# Antibody substitutions at the surface of a Rieske domain

The starting design is an antibody Fv that sits mainly on the loops of its target, a Rieske domain-containing protein from Sphingomonadaceae.

Target sequence: MKNEDRIEVAKLAELAAGESRAFCVRRQPILVCNSGGKIYAVANECSHAFQALEAGRIGAGWIACPAHGTRFDLATGEPLNPPAVENIATFPVEIENGRIFVDVSSIA

Starting design: VH: EVQLVQSGAEVKKPGESLNISCKASGYTFTDYGIAWVRQLPGKGLEWMGIIYPGYSSIRYSPSFQGQVTISADKSISTAYLQWRSLKASDSAVYYCARRNDSVGGLDLWGRGTLVTVSS VL: QSVLTQPPSVSGAPGQRVTISCAGSSSNIGGFRYVYWYQQLPGTAPKLLIYGKGERASGVPDRFSGSKSGTSASLAITGLQAEDEADYYCQSSPLLRAGVHVFGTGTKVTVL

Predicted complex (target, then binder):
Amino acid sequence: MKNEDRIEVAKLAELAAGESRAFCVRRQPILVCNSGGKIYAVANECSHAFQALEAGRIGAGWIACPAHGTRFDLATGEPLNPPAVENIATFPVEIENGRIFVDVSSIA
Amino acid sequence: EVQLVQSGAEVKKPGESLNISCKASGYTFTDYGIAWVRQLPGKGLEWMGIIYPGYSSIRYSPSFQGQVTISADKSISTAYLQWRSLKASDSAVYYCARRNDSVGGLDLWGRGTLVTVSS
Amino acid sequence: QSVLTQPPSVSGAPGQRVTISCAGSSSNIGGFRYVYWYQQLPGTAPKLLIYGKGERASGVPDRFSGSKSGTSASLAITGLQAEDEADYYCQSSPLLRAGVHVFGTGTKVTVL
């Protein structure tokens, strides 16, 4: 991960299990999620109707779109049920000294 | 019958405004997206943008952001594509198409609206 | 920027098999995005042929098939018929920014 592509987005202590935080990095909406203590970063929009995911319920390894209930796998971005049929983007996460870093190298 | 009915052909001059329409029937308008697709004479298909009327959400292709306005009126199940000031380069066929959530593709198309912009 | 490149034309005799390539990248086809295929007969609106993992849309003959591998997709037409003479477009979206889809450059199929 290039240093310029490694963005600190939050402290681990700021994000409890079941919580998420929205960020905009290089003009891309990103959502950082804590699912059962594991941190994920995904695009903060449903692939179906572009609704923000940040109000969505977080379960074991997934987040539900608050608008129409598609759950997305937080590790892969894969939709687990209709109406969405396409993945959302995912971003690698690093935890260092209680700090959450997101790899944004996929964002041009 | 499930269909998208587009407004008729338009002959316009540069600088004029235009609003073309796409009326849906035979299905629940607010359950699907409506995309607009441009086809320049003799050229391929170009995605312009999409609206989801049930969520009032709109997404434009970067090439069309600021160039057109996409909107919908849910009370009459109609989507619109609008120009404030036409250019000769806007001469094209404009299609509306429904994005089916179960399929993910554009499974229902209007017949197209021919727009001719000439001085 | 996401670009889906297709050959400008392909041709075949009646009864032959033709294939149409759709070359993408890791930011679209390779990003677990589905590839859709459309047929546009002369003077008509496009029609959905292929979606999902290669499913055919309603009413599409089984001589049309789609596949995807890595960063590319392919449409195959077996038993080529005169009515298959048309323009064909692939479609996918970039991995980022939902709702920003891209059509391929288009391929004219000519039946000899």

Numbering is sequential along each chain. Heavy-chain CDR-H2 lies against target H48, A49 and F50, while CDR-H3 reaches target H48 and E86. Light-chain CDR-L1 follows target V85 to N87, and CDR-L3 extends from target E45 toward F91. All structures and changes in binding here are computed, not measured in a laboratory.

## Heavy-chain R59L + light-chain L95F

Q: Heavy-chain R59 (CDR-H2) forms a salt bridge with target E45 and packs against target F50. Light-chain L95 (CDR-L3) rests on target A89. How does R59L + L95F fare?

A: It underperforms the starting design in silico, with no reliable pose. Lost charge or added bulk could be responsible.

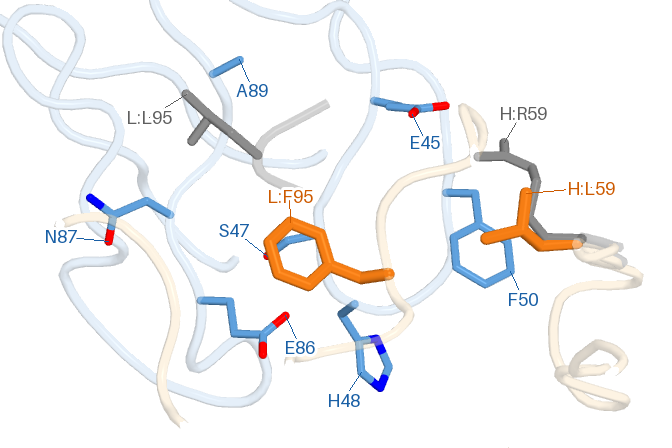
Heavy-chain R59L + light-chain L95F, overlaid on the earlier pose near target E45, F50 and A89, with old side chains gray, new ones orange and target residues blue. Dashes in these pictures mark polar contacts in a single prediction; a bond that most other predictions lack is treated as absent in the text.

## Heavy-chain R99H

Q: Heavy-chain R99 (CDR-H3) forms a salt bridge with target E86. What does R99H do?

A: It is predicted to destabilize the complex, leaving the binding mode uncertain. Histidine may be too short to reach a polar partner.

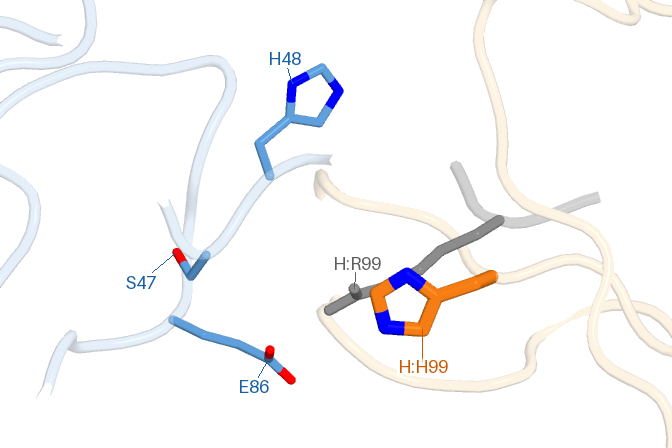
Heavy-chain R99H near target H48 and E86.

## Heavy-chain Y55D + V103T

Q: Heavy-chain Y55 (CDR-H2) packs against target H48, A49, Q51 and H68, while heavy-chain V103 (CDR-H3) grazes target V85. What follows from Y55D + V103T?

A: A weaker binder is expected, and no clear pose emerges. Both substitutions trade nonpolar surface for polarity, but their effects are not separated here.

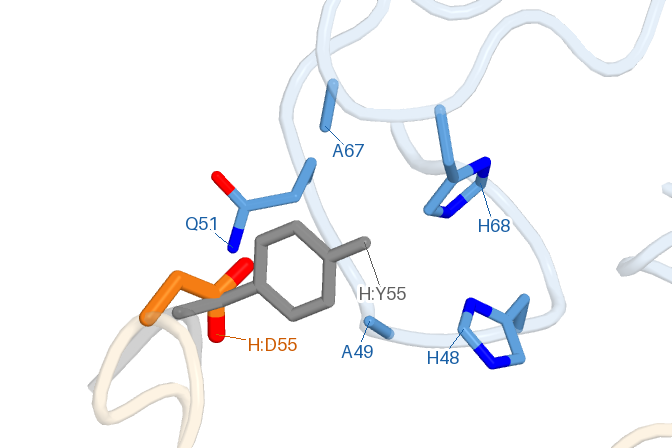
Heavy-chain Y55D overlaid on the earlier pose near target H48, A49, Q51 and H68.

## Heavy-chain D101H

Q: Heavy-chain D101 (CDR-H3) hydrogen-bonds to target H48 and packs against it and target P83. How does D101H compare?

A: The substitution is predicted to be harmful, and the antibody's placement becomes doubtful. A small carboxylate probably suits the target histidine better than another ring does.

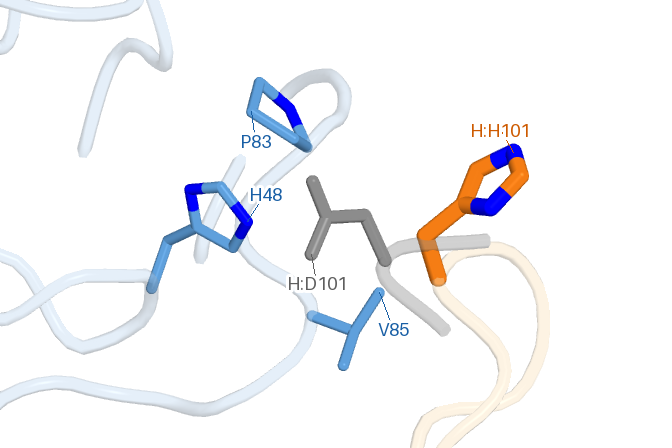
Heavy-chain D101H near target H48 and P83.

## Heavy-chain Y55D

Q: The ring of heavy-chain Y55 covers target H48, A49, Q51 and H68. What happens with Y55D alone?

A: This variant underperforms in silico and lacks a dependable pose. Y55D is therefore enough to cause a loss, probably because short, charged aspartate cannot cover that patch.

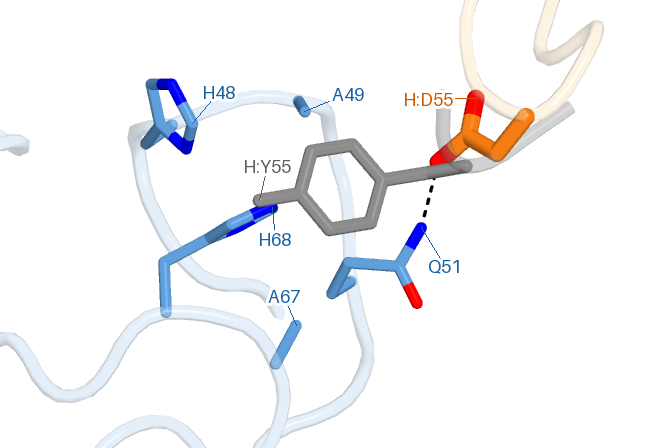
Heavy-chain Y55D near target H48, A49, Q51 and H68.

## Heavy-chain I50F + R59G

Q: Heavy-chain I50 (CDR-H2) and R59 both press on target F50, and R59 also pairs with target E45. What does I50F + R59G bring?

A: The pair is predicted to destabilize the complex, whose geometry is unresolved. Phenylalanine may crowd the target's ring, and glycine offers neither charge nor side-chain packing; either could matter.

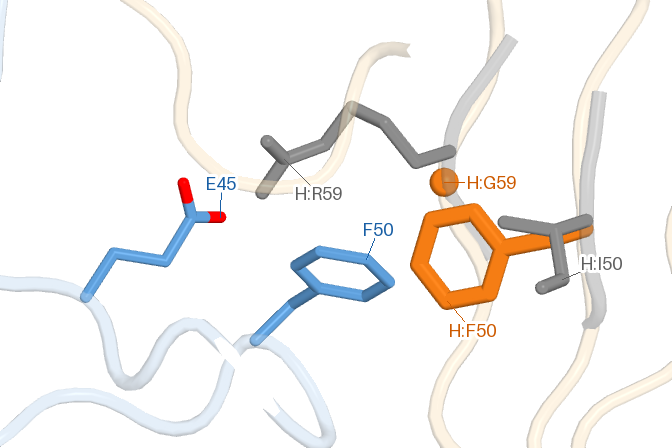
Heavy-chain I50F + R59G near target E45 and F50.

## Heavy-chain R59S

Q: Heavy-chain R59 contacts both target E45 and F50. How does R59S fare?

A: It is expected to be a weaker binder, with no trustworthy pose. Every tested variant lacking this arginine underperforms in silico, suggesting that its length and positive charge suit the site.

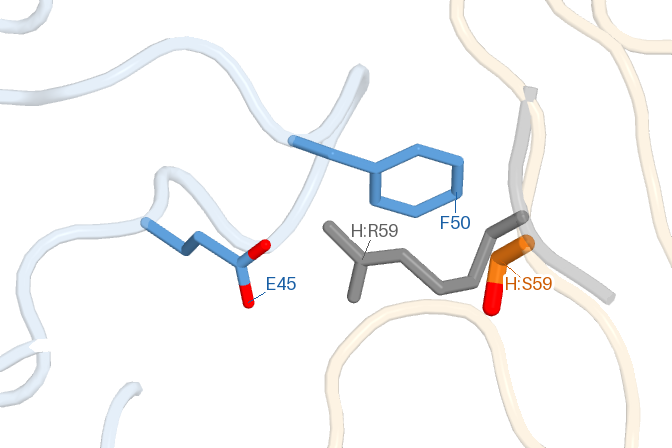
Heavy-chain R59S near target E45 and F50.

## Heavy-chain D101I + light-chain L96Y

Q: Heavy-chain D101 hydrogen-bonds to target H48, and light-chain L96 (CDR-L3) lies against target F91 and I107. What is the effect of D101I + L96Y?

A: The combination is predicted to be harmful, and its contacts cannot be assigned reliably. Isoleucine cannot make the side-chain hydrogen bond, though the larger tyrosine may also contribute.

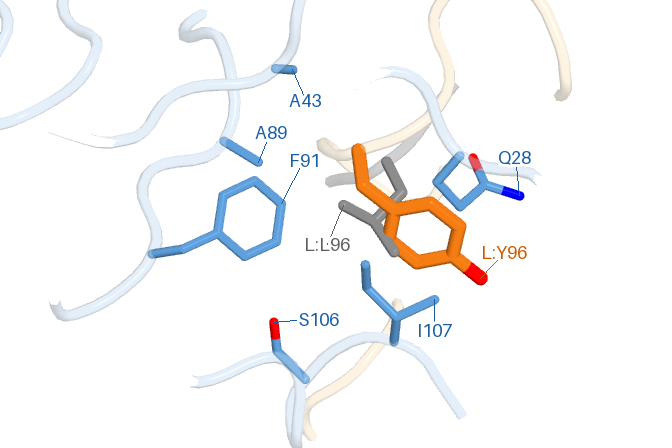
Light-chain L96Y near target Q28, F91 and I107.

## Heavy-chain S57F

Q: Heavy-chain S57 (CDR-H2) hydrogen-bonds to the backbone of target A49 and touches target F50. How does S57F compare?

A: In silico, it underperforms and finds no convincing pose. Phenylalanine lacks the hydroxyl and may be too large so close to the target backbone.

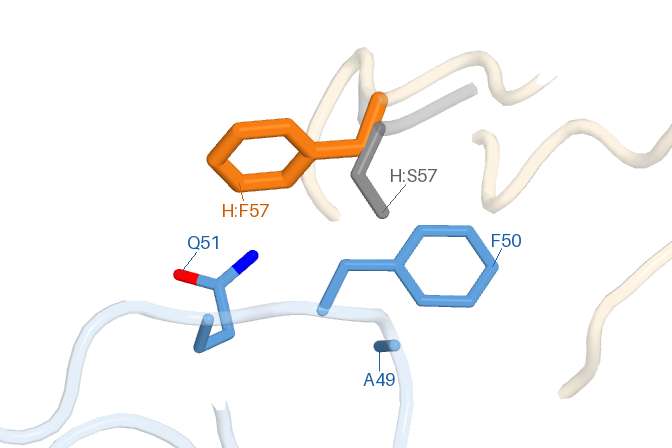
Heavy-chain S57F near target A49 and F50.

## Light-chain R33N + L95I

Q: Light-chain R33 (CDR-L1) hydrogen-bonds to the backbone of target N87, and light-chain L95 rests on target A89. What does R33N + L95I do?

A: It outperforms the starting design in silico and becomes the best design so far. Light-chain I95 keeps the contact with target A89, while N33 only brushes target E86 and N87. These contacts do not explain the gain, and neither substitution is tested alone.

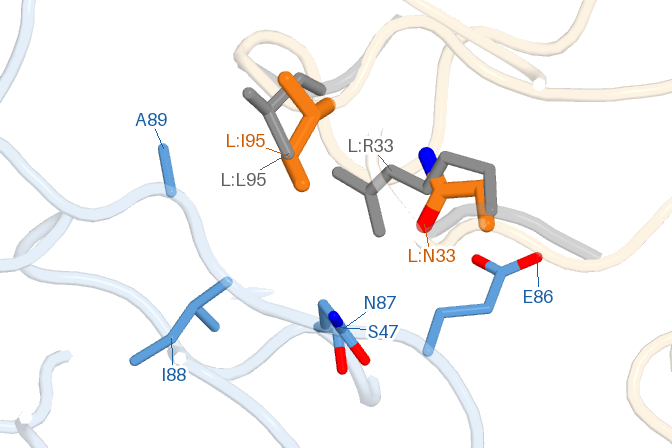
Light-chain R33N + L95I near target E86, N87 and A89.

## Light-chain L96I

Q: Light-chain L96 packs against target F91 and I107. What follows from L96I?

A: It is predicted to be harmless, with no clear gain, and is not kept. Isoleucine packs against target Q28 instead, so one contact may offset the loss of the others.

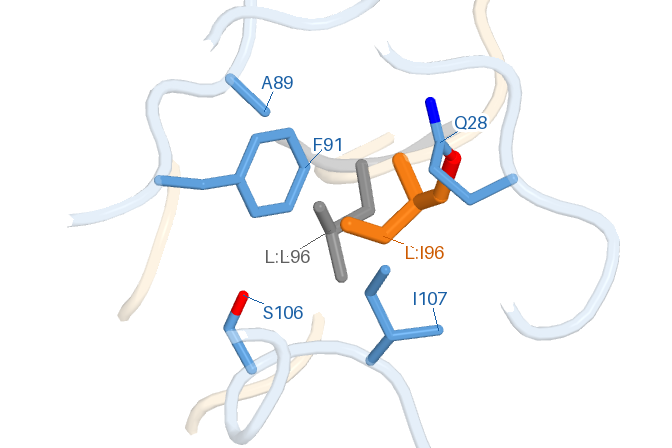
Light-chain L96I near target Q28, F91 and I107.

## Heavy-chain Y52K + R99Y

Q: Heavy-chain Y52 (CDR-H2) lies on target A49 and F50, and heavy-chain R99 pairs with target E86. How does Y52K + R99Y fare?

A: Predicted binding is about unchanged, so the best design so far stays. K52 touches target F50 and hydrogen-bonds to the target H48 backbone, while Y99 hydrogen-bonds to target E86.

Elsewhere, heavy-chain Y55 gains a hydrogen bond to target H48 as D101 loses its own, and light-chain Y36 loses its bond to target E86. The exchanges may roughly cancel.

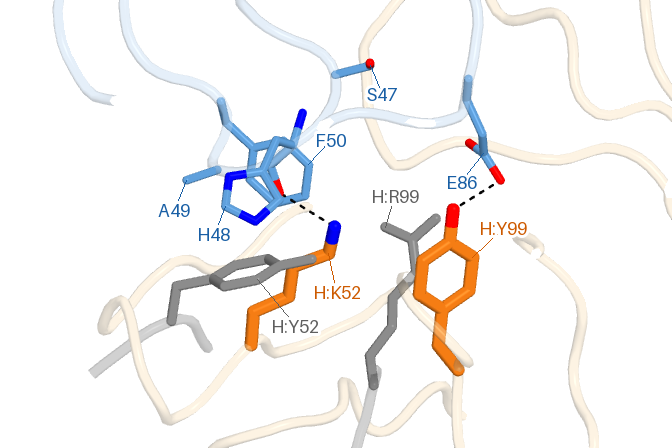
Heavy-chain Y52K + R99Y near target H48, F50 and E86.

## Heavy-chain I50R + S102K

Q: Heavy-chain I50 packs against target F50, while heavy-chain S102 (CDR-H3) skims target V85. What does I50R + S102K bring?

A: A weaker binder is expected, and its placement is uncertain. Both substitutions put long, charged side chains beside nonpolar target residues, so either may fit poorly.

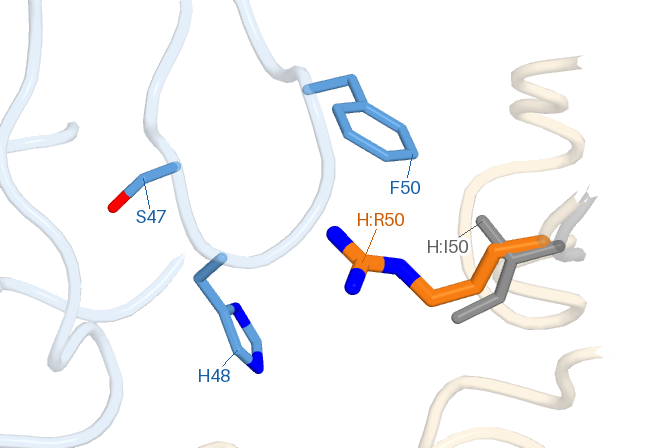
Heavy-chain I50R near target H48 and F50.

## Light-chain G31S

Q: Light-chain G31 (CDR-L1) has no consistent contact with the target. What is the effect of G31S?

A: It is predicted to stabilize the complex greatly and joins the best design so far. The S31 backbone hydrogen-bonds to target N87. Light-chain F32 shifts from target N87 to E86, and N33 packs against target E86 and hydrogen-bonds to the target V85 backbone. Serine is less flexible than glycine and may favor a loop shape that fits this stretch.

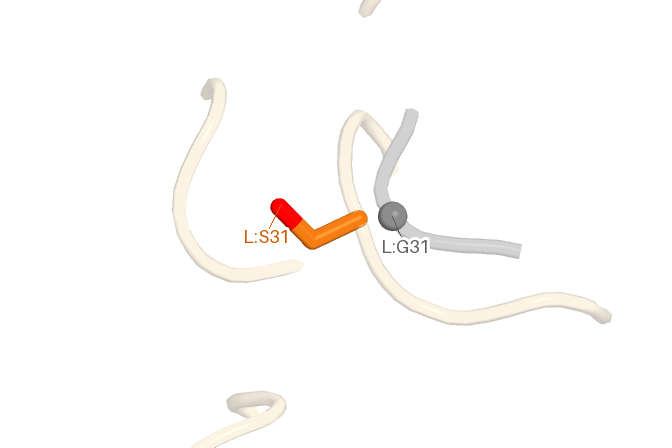
Light-chain G31S, with no target residue close enough to be drawn.

## Heavy-chain S102T + light-chain A98G

Q: Heavy-chain S102 lightly touches target V85, and light-chain A98 (CDR-L3) packs against target F50. How does S102T + A98G compare?

A: It underperforms by a wide margin in silico, without a reliable pose. Glycine removes the methyl group beside target F50 and may loosen the loop, but threonine's added branch could also be responsible.

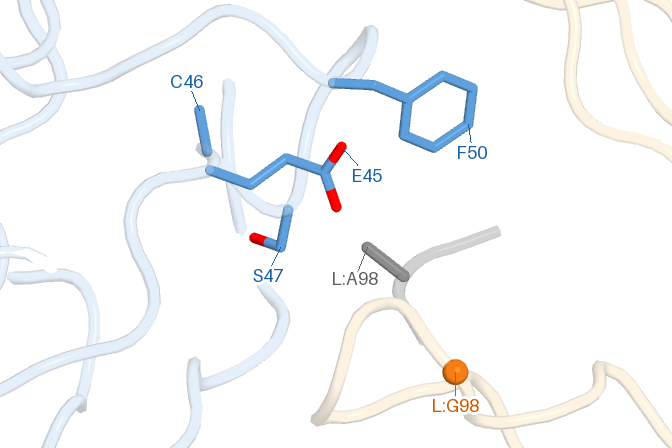
Light-chain A98G overlaid on the earlier pose near target E45, S47 and F50.

## Heavy-chain G104N + light-chain Y34K

Q: Heavy-chain G104 (CDR-H3) just reaches target V85 and E86, and light-chain Y34 (CDR-L1) rests on target V85. What does G104N + Y34K do?

A: It is expected to be a much weaker binder. Heavy-chain N104 packs against target V85, but light-chain K34 only grazes target V85 to N87. Light-chain S31 and N33 lose their hydrogen bonds to that stretch, and F32 returns to target N87. Either substitution may have unseated CDR-L1.

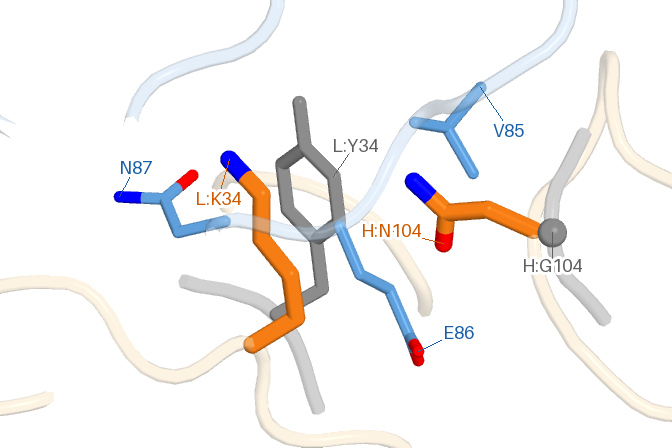
Heavy-chain G104N + light-chain Y34K near target V85, E86 and N87.

## Heavy-chain Y52L + light-chain L96I

Q: Heavy-chain Y52 lies on target A49 and F50, and light-chain L96 on target F91 and I107. How does Y52L + L96I fare?

A: The pair is predicted to be helpful, and both substitutions are kept. Heavy-chain L52 preserves the packing, while light-chain I96 has only slight contact with target Q28. Light-chain I95 trades target I88 for F91, and S27 hydrogen-bonds to the target S106 backbone. Heavy-chain R99 gives up its salt bridge for a hydrogen bond to the target H48 backbone.

L96I alone made little difference, which hints at Y52L, but that comparison preceded G31S and cannot settle the credit.

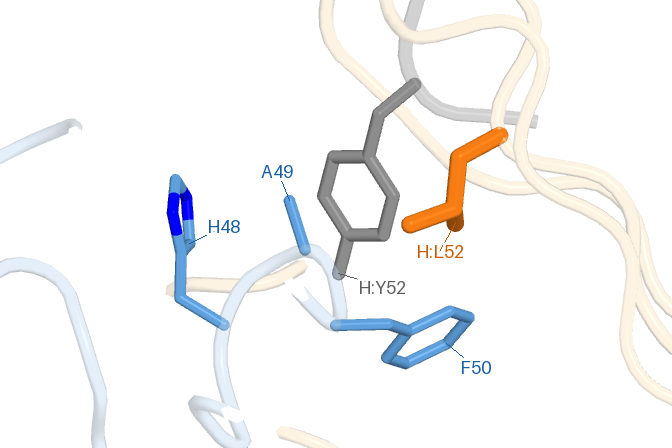
Heavy-chain Y52L near target H48, A49 and F50.

## Heavy-chain D101Y + light-chain S31P

Q: Heavy-chain D101 hydrogen-bonds to target H48, and the light-chain S31 backbone to target N87. What follows from D101Y + S31P?

A: The pair is predicted to destabilize the complex severely, leaving no credible pose. Tyrosine may crowd target H48, while proline lacks a backbone NH and could reshape CDR-L1. Their shares are unknown.

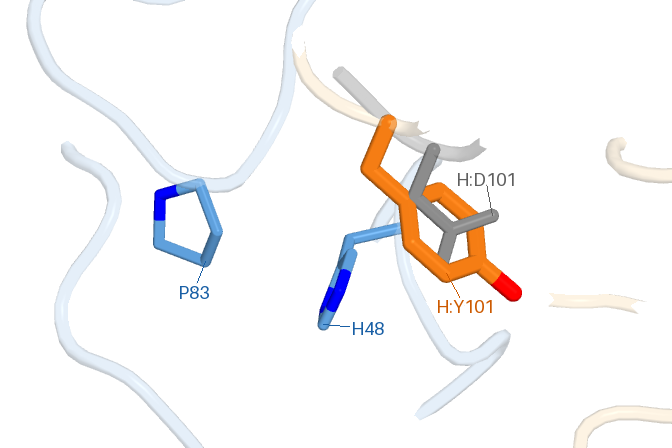
Heavy-chain D101Y near target H48 and P83.

## What this target wants from a binder

The overall best design carries heavy-chain Y52L and light-chain G31S + R33N + L95I + L96I. It has a confidently modelled interface and far outperforms the starting design in silico.

Final design: VH: EVQLVQSGAEVKKPGESLNISCKASGYTFTDYGIAWVRQLPGKGLEWMGIILPGYSSIRYSPSFQGQVTISADKSISTAYLQWRSLKASDSAVYYCARRNDSVGGLDLWGRGTLVTVSS VL: QSVLTQPPSVSGAPGQRVTISCAGSSSNIGSFNYVYWYQQLPGTAPKLLIYGKGERASGVPDRFSGSKSGTSASLAITGLQAEDEADYYCQSSPIIRAGVHVFGTGTKVTVL

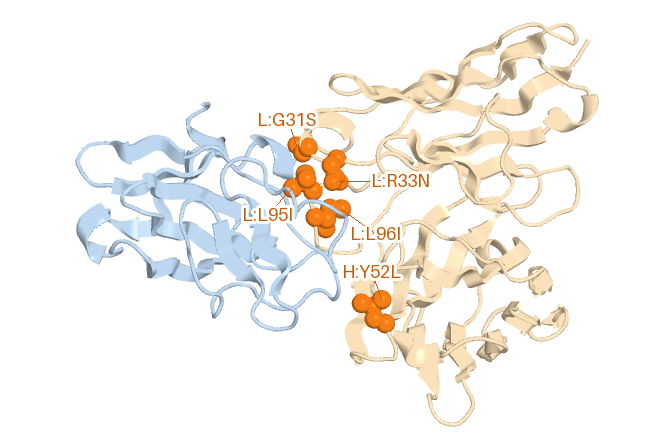
The whole final complex, with the target pale blue, the binder pale orange and side chains that differ from the start as orange spheres.

Around target F50, the predictions favor nonpolar packing from heavy-chain I50 and L52 and light-chain A98, with a small side chain at heavy-chain 57. Target H48 suits the ring of heavy-chain Y55 and the carboxylate of D101. Target E45 pairs with heavy-chain R59 and light-chain R97. Heavy-chain 99 seems to need a long side chain that can hydrogen-bond, though a salt bridge appears dispensable.

Along target V85 to N87, the predictions favor serine over glycine at light-chain 31, accompanied by polar N33 and aromatic Y34, with light-chain Y36 and H101 hydrogen-bonding to target E86. Aliphatic light-chain I95 covers target A89 and F91, while position 96 accepts leucine or isoleucine.

On the heavy chain, the predictions argue against replacing R59 or D101, and against aspartate at 55, a bulky ring at 57 or histidine at 99. Larger residues at heavy-chain 50, 102 and 104 also look unfavorable, as do light-chain S31P, Y34K, L95F, L96Y and A98G, although these are tested only in pairs.